# Fitting a minibinder to Spiroplasma tetrahydrofolate synthase

The binder covered a surface of Spiroplasma tetrahydrofolate synthase built mostly from loops. There, an extended segment near the target's N terminus offered backbone groups and hydrophobic side chains, while other parts of the site mixed basic and aromatic residues.

Target sequence: MIKVDDIFIKTNSLFSKKYNLKKLLSDIGNPQDNLKVINVVGTNGKGSTSKFIYDGLLTKYKNVGLFTSPAFLYQNERIQLNNNLIGDDELKSIYDYYEKNYLQYELTFFEIWTFIAILFFSKYKMDYVVVEAGIGGLLDCTNLFNNQVAVCLTSVSMDHEELLGNSIESIINHKIKITKKNSPVFISEDNFIYKNFIDNYKDIKLIYTNKIKTEVDYQSANAGLAKELLKYLNVDFTNFIAPVGRFTILNENPLFLIDGCHNIDGVKKFVQEIKKYGDFIFLYASSKEKDHNQIINYLKENVSNLYITEFDHIKSWKISNEIKARFNYVNNWKIFLNKNIYNNIVVCGSLYFIPQVFEWYRSELDE

Starting minibinder, 73 residues: MSESQRKRLKRQLRNFLKDPEDRREFEAFRRSKGVASGVNQENDDAALDAYLEVFVDFAHAKGVPDEDILGSP

Structure prediction before any mutation:
Amino acid sequence: MIKVDDIFIKTNSLFSKKYNLKKLLSDIGNPQDNLKVINVVGTNGKGSTSKFIYDGLLTKYKNVGLFTSPAFLYQNERIQLNNNLIGDDELKSIYDYYEKNYLQYELTFFEIWTFIAILFFSKYKMDYVVVEAGIGGLLDCTNLFNNQVAVCLTSVSMDHEELLGNSIESIINHKIKITKKNSPVFISEDNFIYKNFIDNYKDIKLIYTNKIKTEVDYQSANAGLAKELLKYLNVDFTNFIAPVGRFTILNENPLFLIDGCHNIDGVKKFVQEIKKYGDFIFLYASSKEKDHNQIINYLKENVSNLYITEFDHIKSWKISNEIKARFNYVNNWKIFLNKNIYNNIVVCGSLYFIPQVFEWYRSELDE
Amino acid sequence: MSESQRKRLKRQLRNFLKDPEDRREFEAFRRSKGVASGVNQENDDAALDAYLEVFVDFAHAKGVPDEDILGSP
Repeated sequence: MIKVDDIFIKTNSLFSKKYNLKKLLSDIGNPQDNLKVINVVGTNGKGSTSKFIYDGLLTKYKNVGLFTSPAFLYQNERIQLNNNLIGDDELKSIYDYYEKNYLQYELTFFEIWTFIAILFFSKYKMDYVVVEAGIGGLLDCTNLFNNQVAVCLTSVSMDHEELLGNSIESIINHKIKITKKNSPVFISEDNFIYKNFIDNYKDIKLIYTNKIKTEVDYQSANAGLAKELLKYLNVDFTNFIAPVGRFTILNENPLFLIDGCHNIDGVKKFVQEIKKYGDFIFLYASSKEKDHNQIINYLKENVSNLYITEFDHIKSWKISNEIKARFNYVNNWKIFLNKNIYNNIVVCGSLYFIPQVFEWYRSELDE
Repeated sequence: MSESQRKRLKRQLRNFLKDPEDRREFEAFRRSKGVASGVNQENDDAALDAYLEVFVDFAHAKGVPDEDILGSP
């Protein structure tokens, strides 16, 4: 298995050269045209919704694929077929083929992964492939699949990582433009507040989906969306299990809970969910370019035992001395968590931090 | 920062700086952030990490998604 920190993709462009992936695929015969694709777009909930649809489809269909991002522990997680991750040998074989022949296309990291996924899935007679959209620079990937079965629009909110403007309307427009002629768009209940704007897409069949009851309430819209999409594809399934890092309980008593929520909308939903667990230590770390000031102020007002920390990563938010004076700062989160392991613990804030906590927990405290 | 991340970013930066226009734009950004150029800083790892961090900040400011910069989540 290729760890996320391993150097697998040796060369990639930083900037997408518009249409280069589409041009490459055209030059090799458009293998993506043989794939029946469900595109999943949105700000939050794409990963969970994609997994729910994938798991449901597998109860009825023989060959089902999942393309998802980011990876949690292993790059292989990005490309799944029939509950199996892509193997190292096949992954390396496809990448070596790309590296030998197509470096002139100057693809980005995500575009190279998309190319690998398409070549991998095109080797099989696929019933369906669930494709989670990326973030920024990925517009070409979202417009690649001409055999589109449906689009799922998960929760839309403002996020500093969105490249297409400072309004909800602009963000919705960017995401929904993936829709091909005659493809329905399934709309999360989280987006019903935008219904007046969304209804203006008169040439698109819009299917508004309702929440269903779930163990974790903030998954209820994602599950309802997946249920209706699955029903459209003749699957009756609701036994959904979220990806690792999305409300993941590593231990129940005492509680050890991790969540990768990293924007204000996600954090608010997470905090509302955890209120039912009583007293716990809340450990938070953020990435440099997030709304960390807004988030830590919200957490200070809504969580009683809040601690903030840094972690060993180039994207880790470096906390100023002024903020360290206003909050409970933890210098070494591994030592801190170990000392407090017999208390209820909740950890959140970054998809770069949570995998380190998960790996630490499994390797050091395997009790 | 891991050794793997340092090695990857060094490679990406070297490739990025091959274009003279990109080099000029990055060097202007680096100077605006007060980060010294060159490799012979006080501590090789600390100086290099500061230089690579400003490169990451530059790419982010240009709208490059983190995954495309770092090659990891």

All structures and outcomes described here were computed rather than measured. Each variant was compared with its parent, the best design up to that point.

## 1. Asp66→Tyr, Glu67→Ile, Asp68→Met

Combining Asp66→Tyr, Glu67→Ile and Asp68→Met made the design rank far worse. In the parent, these acids in helix 4 had distinct target partners: Asp66 paired with Lys315 and hydrogen-bonded to Tyr352, Glu67 paired with Arg78, and Asp68 hydrogen-bonded to the backbone of Phe109 and Phe110. The variant could not be placed reliably, plausibly because largely hydrophobic side chains cannot reproduce that polar network.

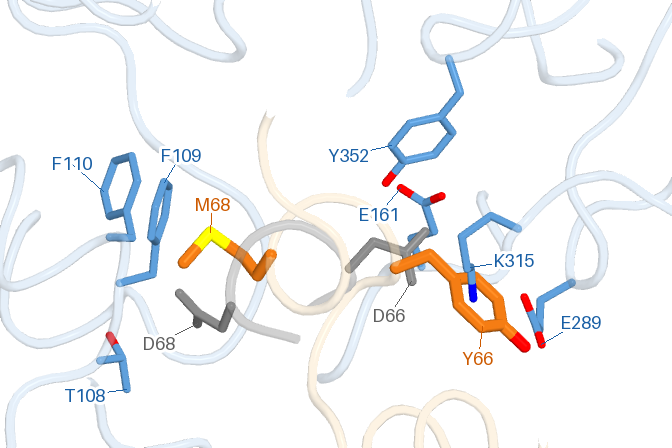
Asp68→Met and Asp66→Tyr are overlaid on the parent's pose, with old side chains gray, new ones orange, and target residues, including Phe109, Phe110 and Lys315, blue. Each close-up shows one of several predicted models, with close polar atoms joined by dashes; the text follows the consensus of the predictions, so the two can differ.

## 2. Phe16→Ile, Glu67→Arg, Gly71→Val

The variant carrying Phe16→Ile, Glu67→Arg and Gly71→Val ranked far worse. Binder Phe16 had rested against target Leu14 and Phe15, and the backbone of binder Gly71 had hydrogen-bonded to target Gln75. Reversing the charge opposite target Arg78 probably introduced repulsion, but no dependable complex emerged and the mutations' effects could not be separated.

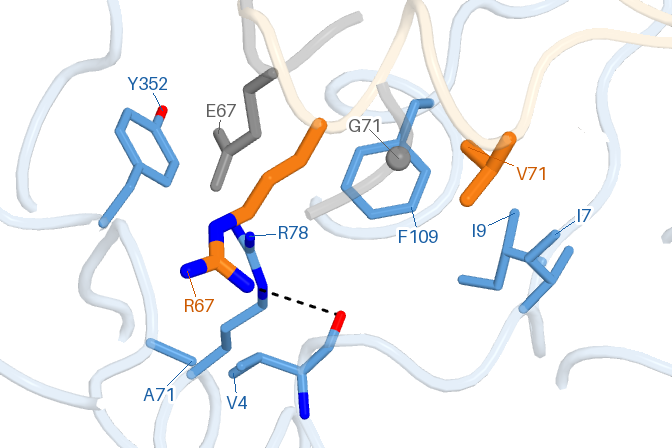
Glu67→Arg and Gly71→Val are shown with target Arg78, Phe109 and Tyr352.

## 3. Leu52→Val, Asp57→Glu, Lys62→Gly

With Leu52→Val, Asp57→Glu and Lys62→Gly, the ranking was far worse. In the parent's helix 3, Leu52 had only grazed target Ile314, Asp57 had formed a salt bridge with target Lys288, and Lys62 had lain against target Phe15. The new binding geometry was uncertain. Glycine may have cost both packing and helix stability, or the longer acid may have misplaced its charge.

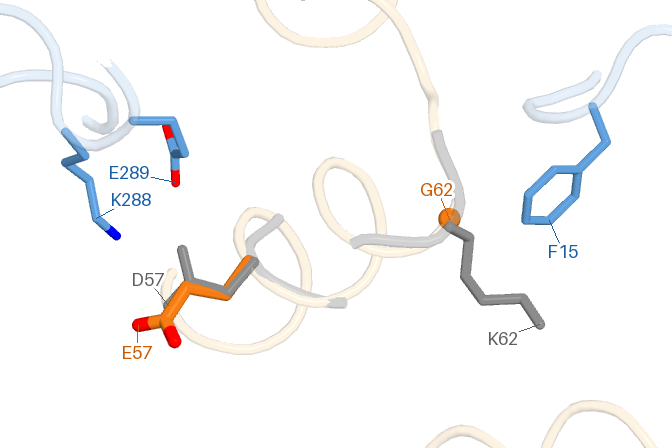
Lys62→Gly and Asp57→Glu are overlaid on the parent's pose beside target Phe15, Lys288 and Glu289.

## 4. Asp66→Asn

Asp66→Asn alone ranked far worse, and the model found no convincing position for the binder. Asparagine keeps aspartate's approximate size and can still form hydrogen bonds, but it is neutral. The salt bridge to target Lys315 therefore seemed to matter more than any repulsion from nearby target Glu289.

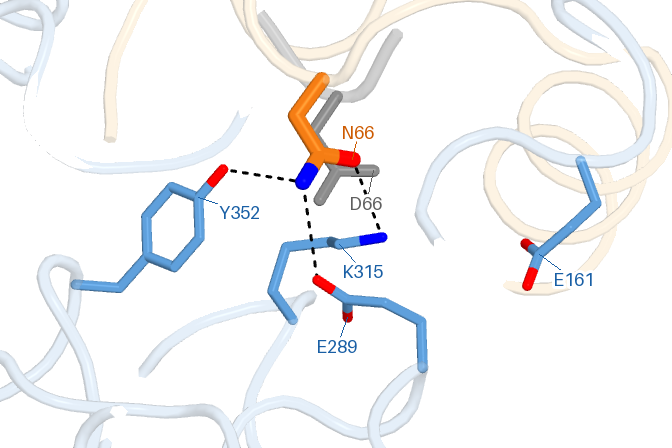
Asp66→Asn is shown among target Glu289, Lys315 and Tyr352.

## 5. Gln12→Leu

Gln12→Leu left the ranking about the same and was not kept. From helix 1, glutamine had only brushed target Asn12 and Leu14, whereas leucine settled against both and against target Thr11. Neighbouring binder residues gained contacts too, but binder Ser4 and Gln5 lost their hydrogen bonds to target Asp5 and His313, respectively. Gains and losses may have cancelled.

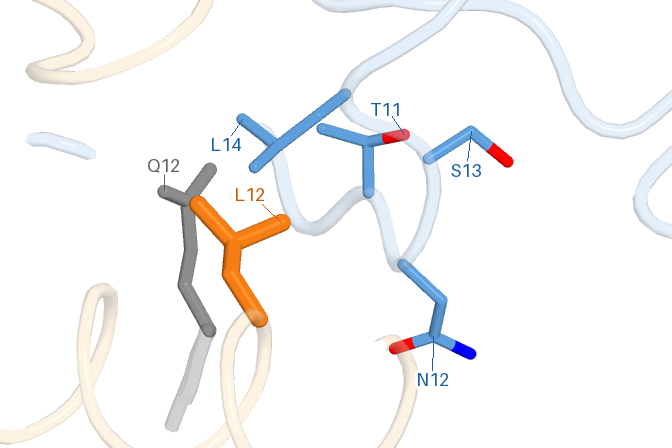
Gln12→Leu is shown beside target Thr11, Asn12, Ser13 and Leu14.

## 6. Arg8→His, Tyr51→Leu, Pro65→Ser

Together, Arg8→His, Tyr51→Leu and Pro65→Ser ranked roughly level with the parent, which was retained. Binder position 8 exchanged a hydrogen bond to the backbone of target Ile9 for packing against target Ile7. Serine gave up proline's contact with target Ile135, and position 51 had no persistent target partner with either side chain.

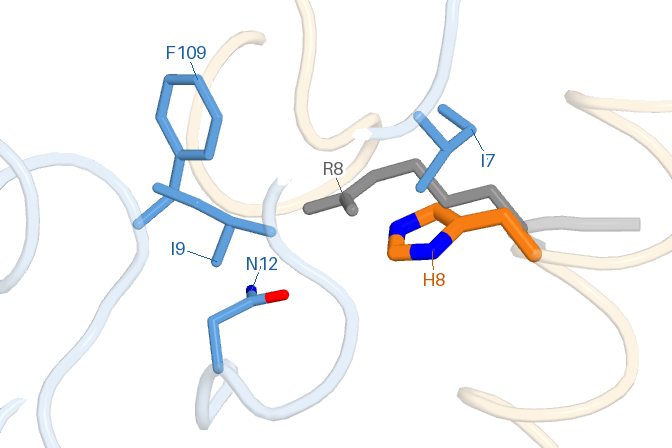
Arg8→His is shown with target Ile7, Ile9 and Phe109.

## 7. Gly71→Ile

The single mutation Gly71→Ile ranked far worse and left the binder's placement unresolved. Glycine had sat in the binder's terminal loop, its backbone hydrogen-bonded to target Gln75. A β-branched residue needs more room and permits fewer backbone conformations, and either limitation could also have applied to valine in variant 2.

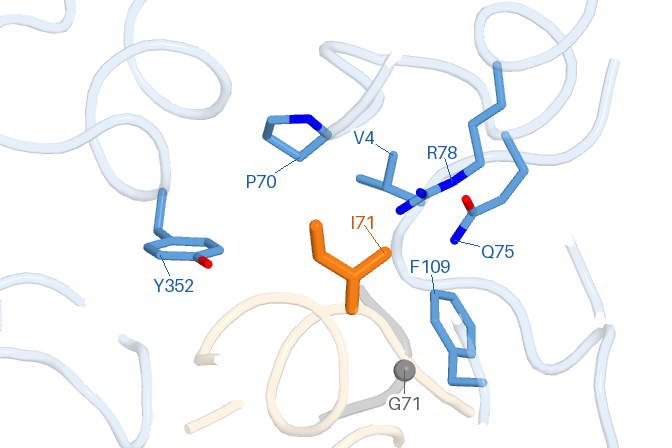
Gly71→Ile is shown among target Pro70, Gln75 and Arg78.

## 8. Arg8→His, Leu70→Phe, Ser72→Asn

A design with Arg8→His, Leu70→Phe and Ser72→Asn ranked worse. Binder His8 again met target Ile7, and binder Asn72 added a hydrogen bond to target Arg78. Phenylalanine kept leucine's contacts with target Ile314 and Lys315 but lost Tyr352, while the salt bridge from binder Asp57 to target Lys288 disappeared. These losses may have outweighed the added hydrogen bonding.

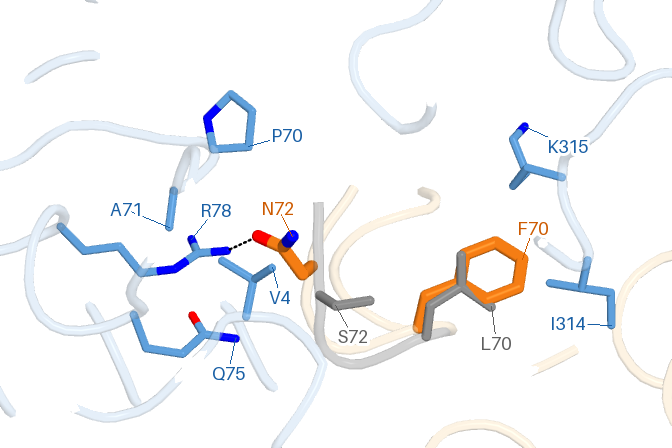
Ser72→Asn and Leu70→Phe are shown with target Val4, Arg78, Ile314 and Lys315.

## 9. Ser4→Phe, Asp68→Phe, Pro73→Met

Introducing Ser4→Phe, Asp68→Phe and Pro73→Met gave a far worse ranking, with no trustworthy model of the complex. Binder Ser4 and Asp68 had both hydrogen-bonded to the target's backbone, which a phenyl ring cannot do in their place. Binder Pro73 had fitted against target Val4 and Pro70, and flexible methionine may have loosened that end.

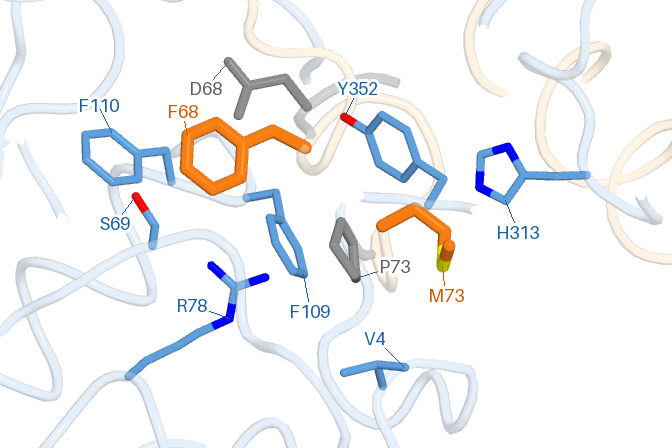
Asp68→Phe and Pro73→Met are shown with target Val4, Phe109 and Phe110.

## 10. Arg8→His, His60→Ser, Pro65→Ser

The combination of Arg8→His, His60→Ser and Pro65→Ser ranked better and became the parent. Binder His60 had scarcely reached target Glu289 and Lys315, but the smaller serine hydrogen-bonded to that lysine. Binder His8 leaned on target Ile7, Ser65 preserved the contact with target Ile135, and binder Ser2 took over from Ser4 in bonding to target Asp5.

Comparison with variant 6 pointed toward Ser60 as the useful change, although that variant also carried Tyr51→Leu, so the effect was not isolated.

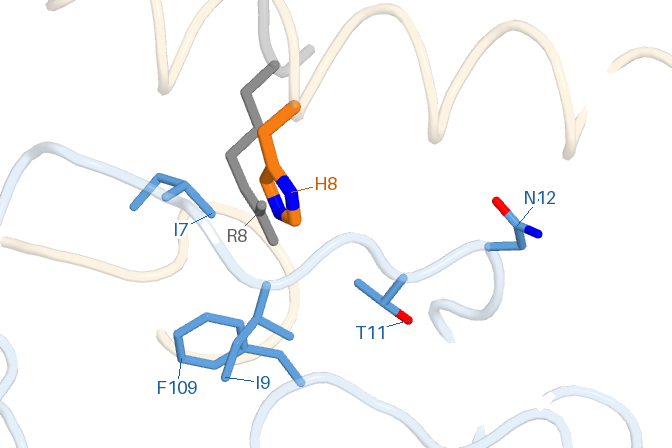
Arg8→His is shown beside target Ile7, Ile9, Thr11 and Phe109.

## 11. Leu9→Gln, Phe55→Gln, Asp68→Ser

Leu9→Gln, Phe55→Gln and Asp68→Ser together ranked far worse than the new parent. Binder Leu9 had skimmed target Ile314, Phe55 had covered target Leu14, and Asp68 had bonded to the backbone of target Phe110. The new contacts could not be established. Glutamine probably weakened hydrophobic packing, and short, neutral serine may have been a poor substitute for the carboxylate.

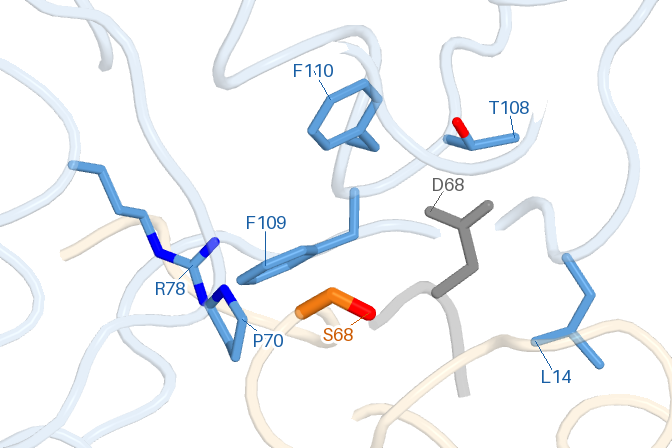
Asp68→Ser is overlaid on the parent's pose near target Thr108, Phe109 and Phe110.

## 12. Arg11→Ser, Leu52→Met, Glu53→Gln

After Arg11→Ser, Leu52→Met and Glu53→Gln, the design ranked far worse. Serine lost arginine's contact with target Lys10, while methionine remained marginal to the interface. Binder Gln53 still touched target Ile314 and hydrogen-bonded to its backbone, but glutamate's salt bridge to target Lys288 was gone. That loss, along with lost contacts to target Asp5 and Asp6, plausibly contributed.

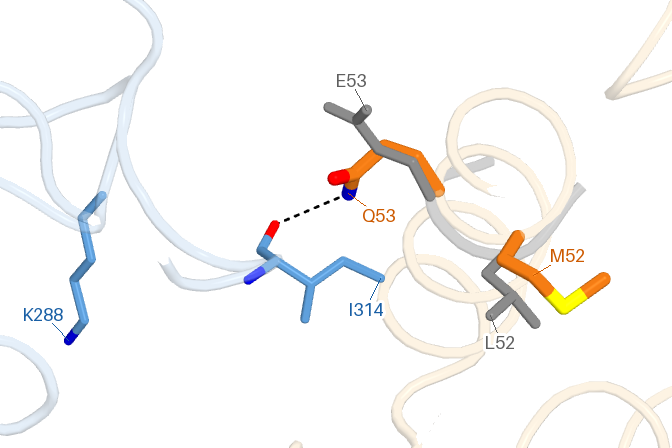
Glu53→Gln and Leu52→Met are shown with target Lys288 and Ile314.

## 13. Gln12→Leu

Made on the current parent, Gln12→Leu ranked better and was carried forward. Glutamine had contacted target Leu14, whereas leucine lay along the whole stretch from Thr11 to Leu14. Binder His8 also reached target Phe109, and binder Asn15 hydrogen-bonded to the backbone of target Asn12.

The same mutation had made little difference in variant 5. This parent already lacked the hydrogen bonds sacrificed there, so the extra packing may have come at less cost.

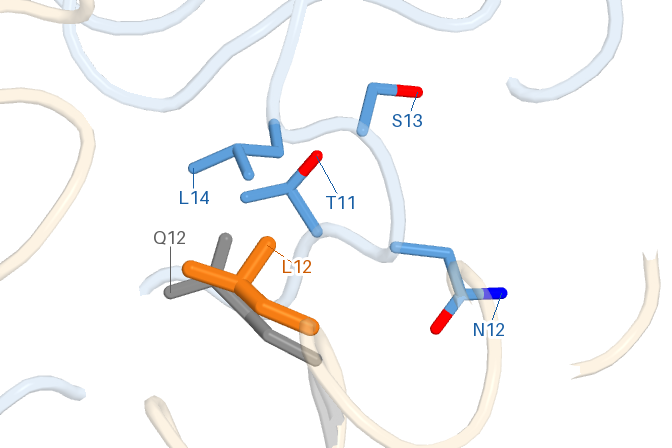
Gln12→Leu is shown against target Thr11, Asn12, Ser13 and Leu14.

## 14. Leu9→Ile, Glu53→Asp, Leu70→Tyr

Adding Leu9→Ile, Glu53→Asp and Leu70→Tyr produced a variant that ranked far worse. Binder Asp53 kept the salt bridge to target Lys288 but no longer reached target Ile314, which binder Ile9 and Tyr70 now touched. Like phenylalanine before it, Tyr70 lost contact with target Tyr352, and the hydrogen bond from binder Ser60 to target Lys315 also vanished. An aromatic ring may have fitted poorly here, though neither was tested alone.

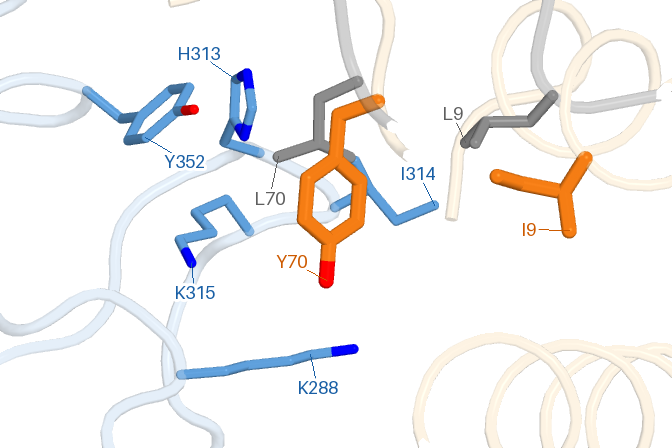
Leu70→Tyr and Leu9→Ile are shown with target Ile314, Lys315 and Tyr352.

## What this target wants from a binder

The best design was variant 13, carrying Arg8→His, Gln12→Leu, His60→Ser and Pro65→Ser. It ranked far better than the starting design, and its interface was predicted with confidence.

Final sequence: MSESQRKHLKRLLRNFLKDPEDRREFEAFRRSKGVASGVNQENDDAALDAYLEVFVDFASAKGVSDEDILGSP

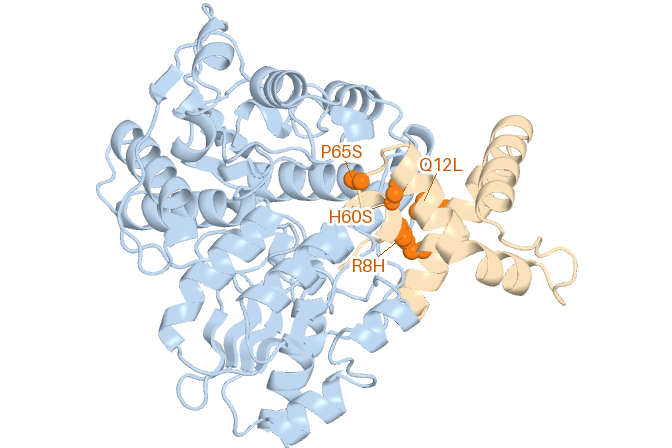
The whole final complex is shown with the target pale blue, the binder pale orange, and side chains that differ from the start as orange spheres.

The predictions favored an acidic helix 4 in the binder: Asp66 facing target Lys315 and Tyr352, Glu67 facing target Arg78, and Asp68 bonding to the target backbone at Phe109 and Phe110. Single mutations gave the clearest support for keeping the charge of Asp66 and the small, flexible Gly71 in the following loop. Evidence for Glu67 and Asp68, and for binder Glu53 and Asp57 opposite target Lys288, came only from combined mutations.

Along the target's N-terminal segment, the models favored hydrophobic packing from binder Leu12, Phe16, Phe55 and Val64. Leucine's benefit appeared only alongside binder His8, Ser60 and Ser65, with Ser60 supplying a small polar partner for target Lys315.

The predictions argued against neutralizing or reversing the interface acids, against β-branched residues at binder position 71 and, more tentatively, against aromatic replacements for binder Leu70.